The binder covers a mixed surface on a type 11 methyltransferase from Oscillatoriales, where helices, loops and strands present aromatic and aliphatic side chains interspersed with acidic ones.

Target sequence: MMNEIFWEIHRDLLRESPGGDEYTRQGFRMLPSLSQRKILDIGCGPGSSTLELARLTDGEITAIDIHQPYLESLKQKAIAEGFGERITCLNQSMSSLNFPPSSFDIIWAEGSIYIMGFETGLKQLKSYLKSGGYMMVSELVWLRDNPPSEVYDFWQADYPAMKNLWELSEIIANCGYEIINQFTLPERGWLNYYNPLEERINHLYRIYQDNQEGLKILDMEKREVEIYREYHEWYGYEFFILHNP

The starting design is a helical minibinder of 66 residues: DDDDDIDFLIELMFYPDYRKSGFARNLLVEYLRKRGLPPPMSPEEMKKMTPAELYDAFKEYFEELR

All structures and changes in binding described here are computed predictions, unconfirmed by experiment. Each variant makes one mutation in the incumbent, the best design so far, and replaces it only by ranking higher.

## Lys47→Arg

Lys47→Arg, in the binder's third helix, leaves predicted affinity about the same. Lysine only grazes target Pro160, whereas arginine rests against it, but the closer fit brings no evident benefit.

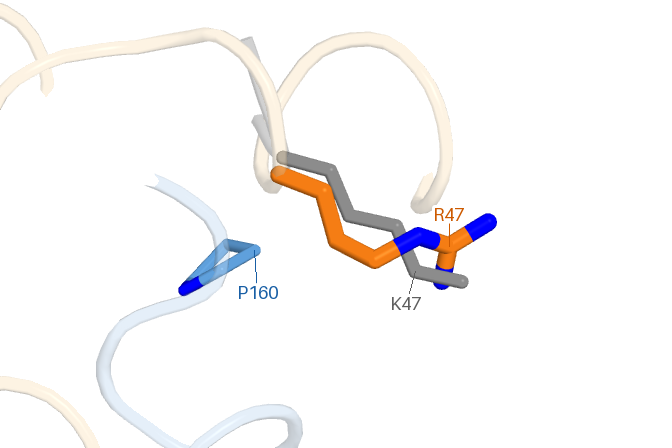
Lys47→Arg beside target Pro160, with the old side chain gray, the new one orange and target residues blue. In every panel, a dashed line is a polar contact in that particular model; the description keeps to bonds found in a majority of the models.

## Leu12→His

Leu12→His, in the first helix, is predicted to impair binding. Both side chains meet target Phe6, but polar imidazole is probably a poorer partner for that ring. Binder Phe8 and Leu9 also lose contact with target Met2.

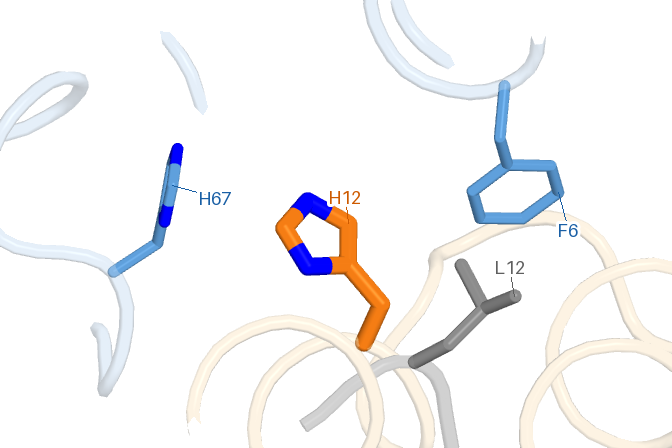
Leu12→His with target Phe6 and His67.

## Pro51→Leu

The Pro51→Leu variant ranks lower. Proline, in the fourth helix, lies against target Tyr114 and Ile115. Its compact ring may suit that spot, but the variant cannot be placed reliably, so leucine's contacts are unknown.

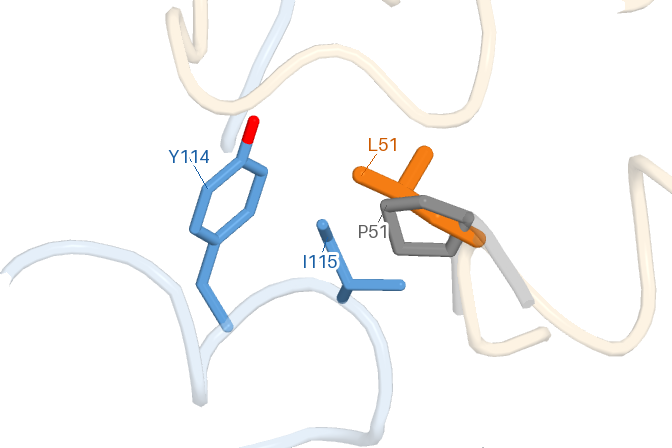
Pro51→Leu with target Tyr114 and Ile115.

## Met13→Phe

Met13→Phe, in the first helix, ranks level with the incumbent. Either residue merely brushes target Ile115, so the aromatic ring apparently finds little surface to bury.

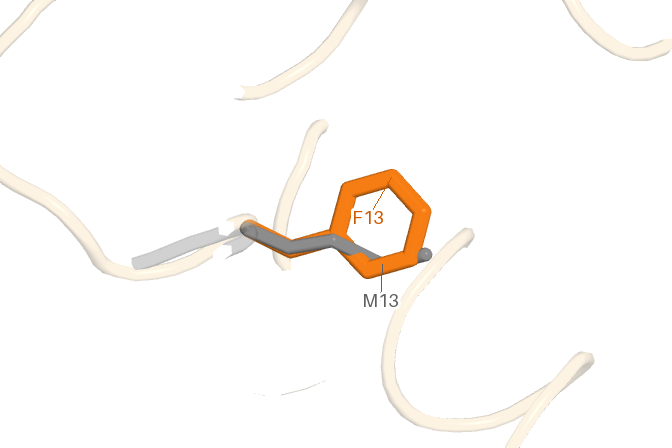
Met13→Phe, with no target residue near enough to show.

## Pro16→His

Predicted affinity holds steady with Pro16→His, in the loop after the first helix. Proline touches target Glu16. Histidine adds packing with target Phe6 and hydrogen bonds to Glu16, Tyr70 and, through its backbone, Tyr114. The cost of desolvation or a looser loop may offset these gains.

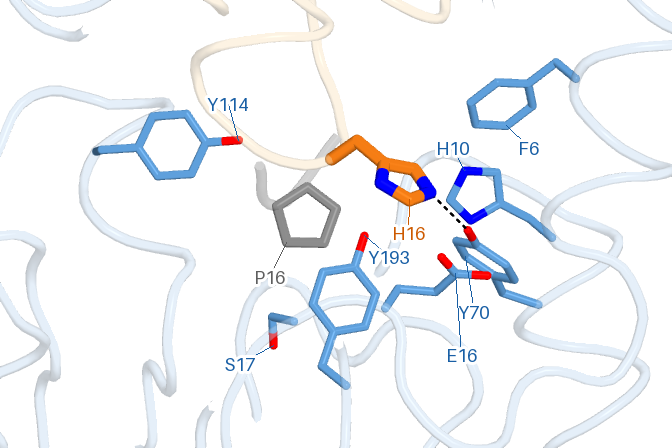
Pro16→His among target residues including Phe6, Glu16, Tyr70 and Tyr114.

## Lys47→Gln

Lys47→Gln is expected to bind about as well as the incumbent. Glutamine, like lysine, scarcely reaches target Pro160. Together with the arginine variant, this suggests that positive charge here matters little.

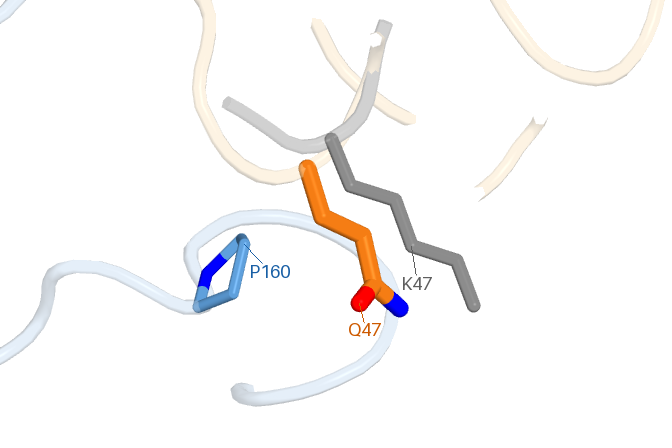
Lys47→Gln beside target Pro160.

## Tyr18→Leu

Tyr18→Leu, at the start of the second helix, makes no clear difference to the ranking. Tyrosine sits among target Tyr114, Leu140, Trp155, Tyr159 and Tyr237, hydrogen bonding to Glu139 and the Leu140 backbone. Leucine retains only the packing with Tyr114, Leu140 and Tyr159, so the hydroxyl's bonds appear dispensable.

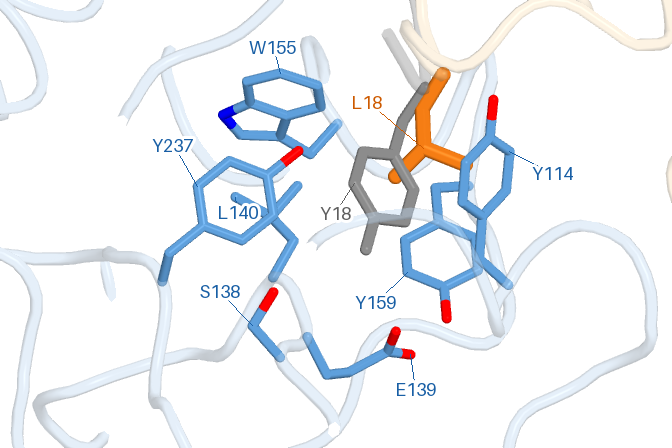
Tyr18→Leu among target residues including Tyr114, Glu139, Leu140 and Tyr159.

## Ala52→Thr

Ala52→Thr, in the fourth helix, gives a poorer predicted binder. Alanine nestles against target Ile115, and their backbones share a hydrogen bond. Threonine keeps that bond and adds others to target Ser95 and the Ile115 backbone, but loses the packing with Ile115. Polar contacts may be a poor exchange for that close nonpolar fit.

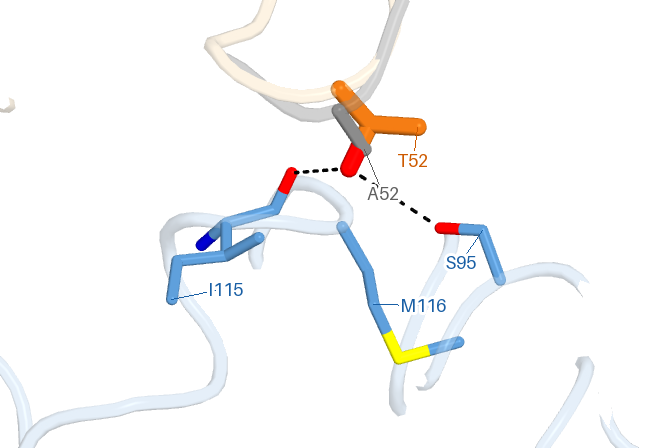
Ala52→Thr with target Ser95, Ile115 and Met116.

## Ser21→Val

Ser21→Val, in the second helix, is predicted to improve binding and is carried forward. Serine skims target Tyr114, and valine only skims Tyr114 and Asp158, so direct contact explains little. The backbone of neighboring binder Gly22 gains a hydrogen bond to target Asp158, hinting that the helix seats differently.

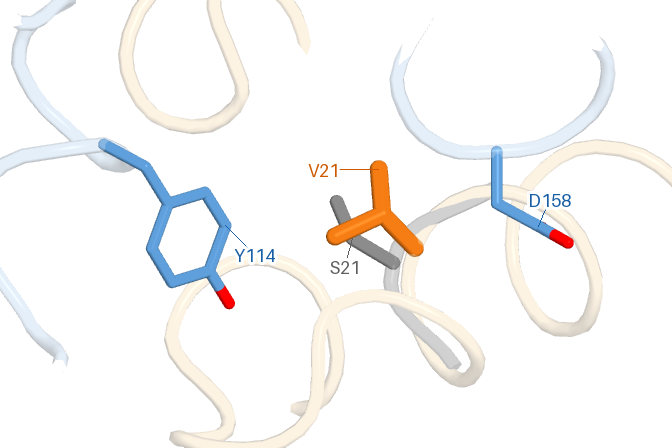
Ser21→Val with target Tyr114 and Asp158.

## Leu27→Glu

The Leu27→Glu variant ranks alongside the new incumbent. This second-helix position trades nonpolar contact with target Met2 for packing and a salt bridge with target Lys216, apparently an even exchange.

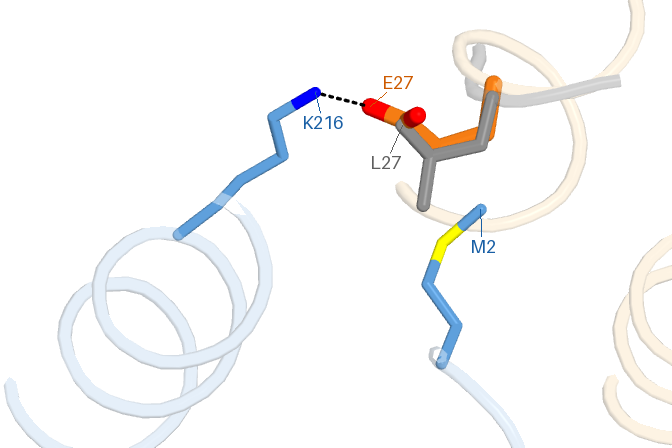
Leu27→Glu with target Met2 and Lys216.

## Arg19→Gln

With Arg19→Gln, in the second helix, predicted affinity is essentially unchanged. Both residues lie against target Phe154, Asp158 and Met220. Glutamine gives up the salt bridge to Asp158, but a new hydrogen bond to the Met220 backbone may compensate.

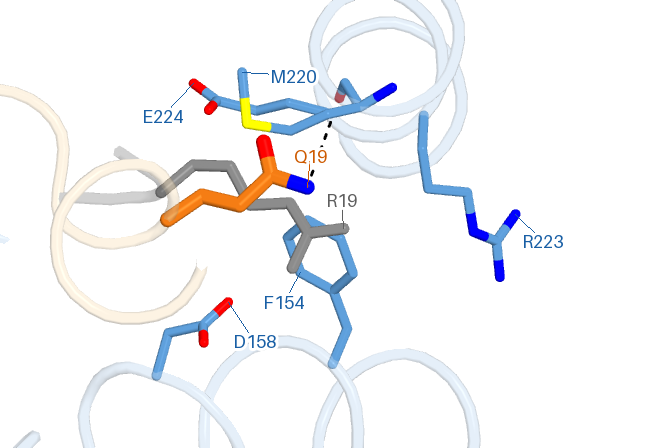
Arg19→Gln among target residues including Phe154, Asp158 and Met220.

## Ala52→Leu

Ala52→Leu is expected to make a weaker binder. Leucine preserves alanine's packing and backbone bond with target Ile115 and also reaches Ser95, while binder Phe14 loses contact with target Ser93. The extra bulk may disturb nearby packing in this incumbent.

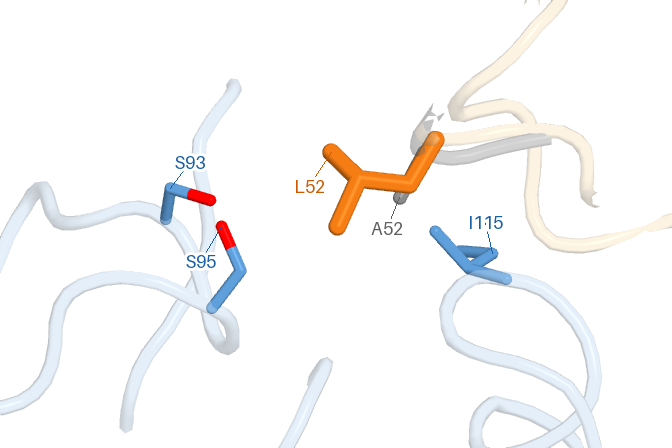
Ala52→Leu with target Ser93, Ser95 and Ile115.

## Tyr18→Pro

Tyr18→Pro ranks higher and joins Val21 in the incumbent. Proline keeps contact with target Tyr114, Leu140 and Tyr159, giving up Tyr237 and tyrosine's hydrogen bonds. Leucine makes the same contacts without benefit in the starting design, so the advantage plausibly lies in the backbone, since proline suits the first turn of a helix. Next door, binder Asp17 gains a backbone hydrogen bond to target Tyr114 and no longer sits near the like charge of target Glu221.

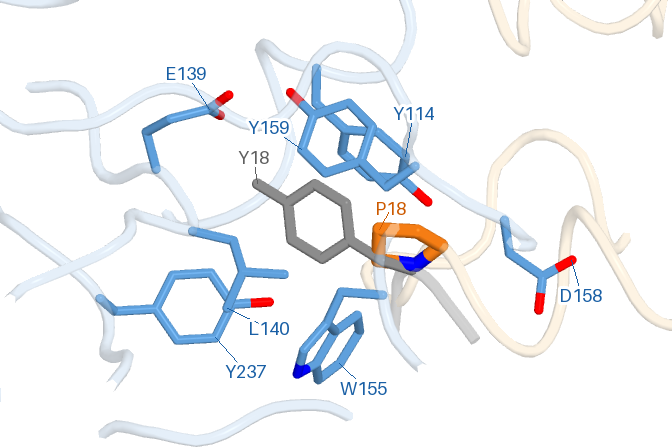
Tyr18→Pro among target residues including Tyr114, Leu140, Tyr159 and Tyr237.

## Val21→Asn

Val21→Asn has little effect on predicted binding. Valine now packs against target Tyr114, and asparagine maintains that contact while adding a hydrogen bond to it. Since a polar residue serves equally well, hydrophobicity alone is unlikely to explain valine's advantage over serine.

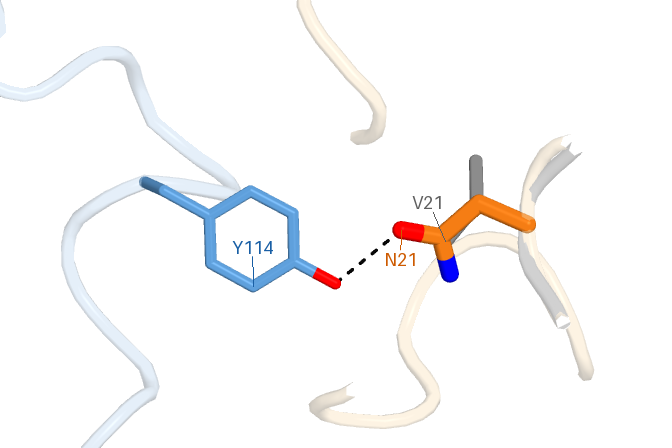
Val21→Asn beside target Tyr114.

## Gly22→His

Predicted affinity is far lower with Gly22→His, in the second helix. Glycine hardly touches target Asp158. Histidine presses against it and forms a hydrogen bond, while binder Arg25 loses its salt bridge to the same aspartate. Glycine may leave the room that this charge pair needs.

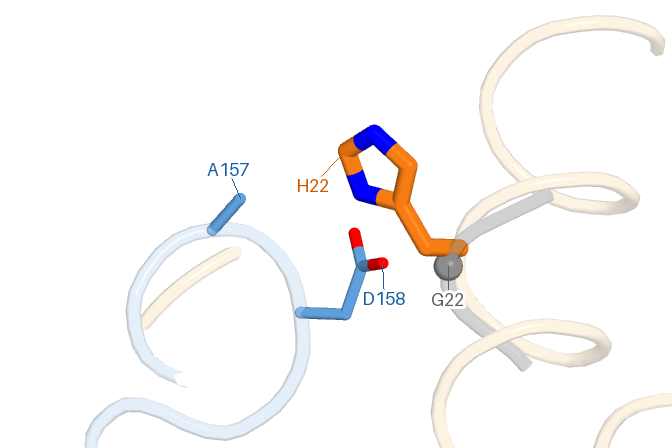
Gly22→His with target Ala157 and Asp158.

## Ala52→Leu with Pro18

Repeated in the incumbent carrying Pro18, Ala52→Leu ranks about the same. Leucine again keeps alanine's contacts with target Ile115 and reaches Ser95, but now also touches Met116, and binder Phe14 loses nothing. The cost of bulk here seems to depend on the rest of the interface. Alanine stays.

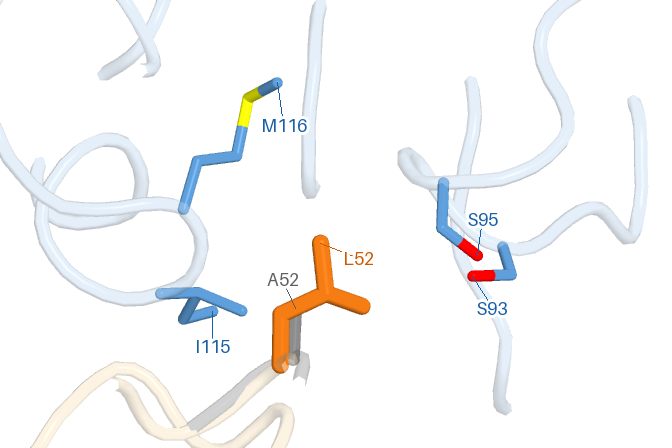
Ala52→Leu with target Ser93, Ser95, Ile115 and Met116.

## Tyr15→His

Tyr15→His, in the loop after the first helix, yields a better predicted binder and is retained. Tyrosine contacts target Phe6 and hydrogen bonds to target His10, Glu16 and Tyr193. Histidine keeps only the packing and a hydrogen bond with Glu16, plus the backbone bond to target Tyr114. Meanwhile, binder Phe23 reaches target Phe6, and binder Arg19 bonds to the backbone of target Phe154. The smaller ring may let the second helix settle more closely.

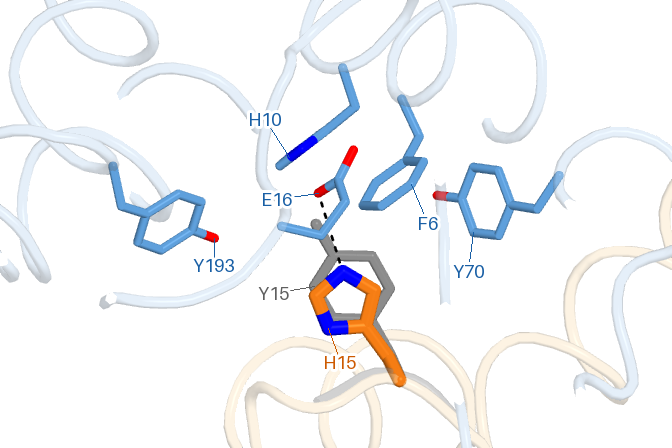
Tyr15→His with target Phe6, His10, Glu16, Tyr70 and Tyr193.

## The resulting interface

The best design overall combines Ser21→Val, Tyr18→Pro and Tyr15→His. It ranks far higher than the starting design, and its interface is modelled with confidence.

Final sequence: DDDDDIDFLIELMFHPDPRKVGFARNLLVEYLRKRGLPPPMSPEEMKKMTPAELYDAFKEYFEELR

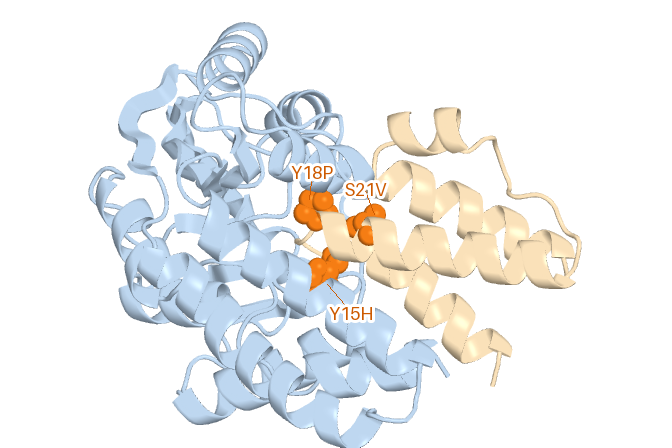
The final complex, with the target pale blue, the binder pale orange and the side chains of binder His15, Pro18 and Val21 as orange spheres.

The predictions favor nonpolar side chains over the target's hydrophobic patches. Binder Phe8, Leu12 and Phe23 gather around target Phe6, while binder Phe14, Pro51 and Ala52 cover target Ile115. Those binder phenylalanines are untested, so their role is inferred from contacts alone.

Where the first loop enters the second helix, compactness and backbone shape seem to count for more than extra hydrogen bonds. The preferred residues are histidine at binder position 15, facing target Glu16, proline at 18, against target Tyr114, Leu140, Trp155 and Tyr159, and valine or asparagine at 21. Binder Arg19 and Arg25 pair with target Asp158, and binder Lys20 with target Glu221 and Glu224, although glutamine also serves at 19. Binder positions 13, 16, 27 and 47 tolerate the substitutions tried.

The predictions argue against histidine in place of binder Leu12, leucine in place of Pro51, and enlarging Ala52, which is neutral at best. Above all, they favor keeping binder Gly22 free of a bulky side chain where it faces target Asp158.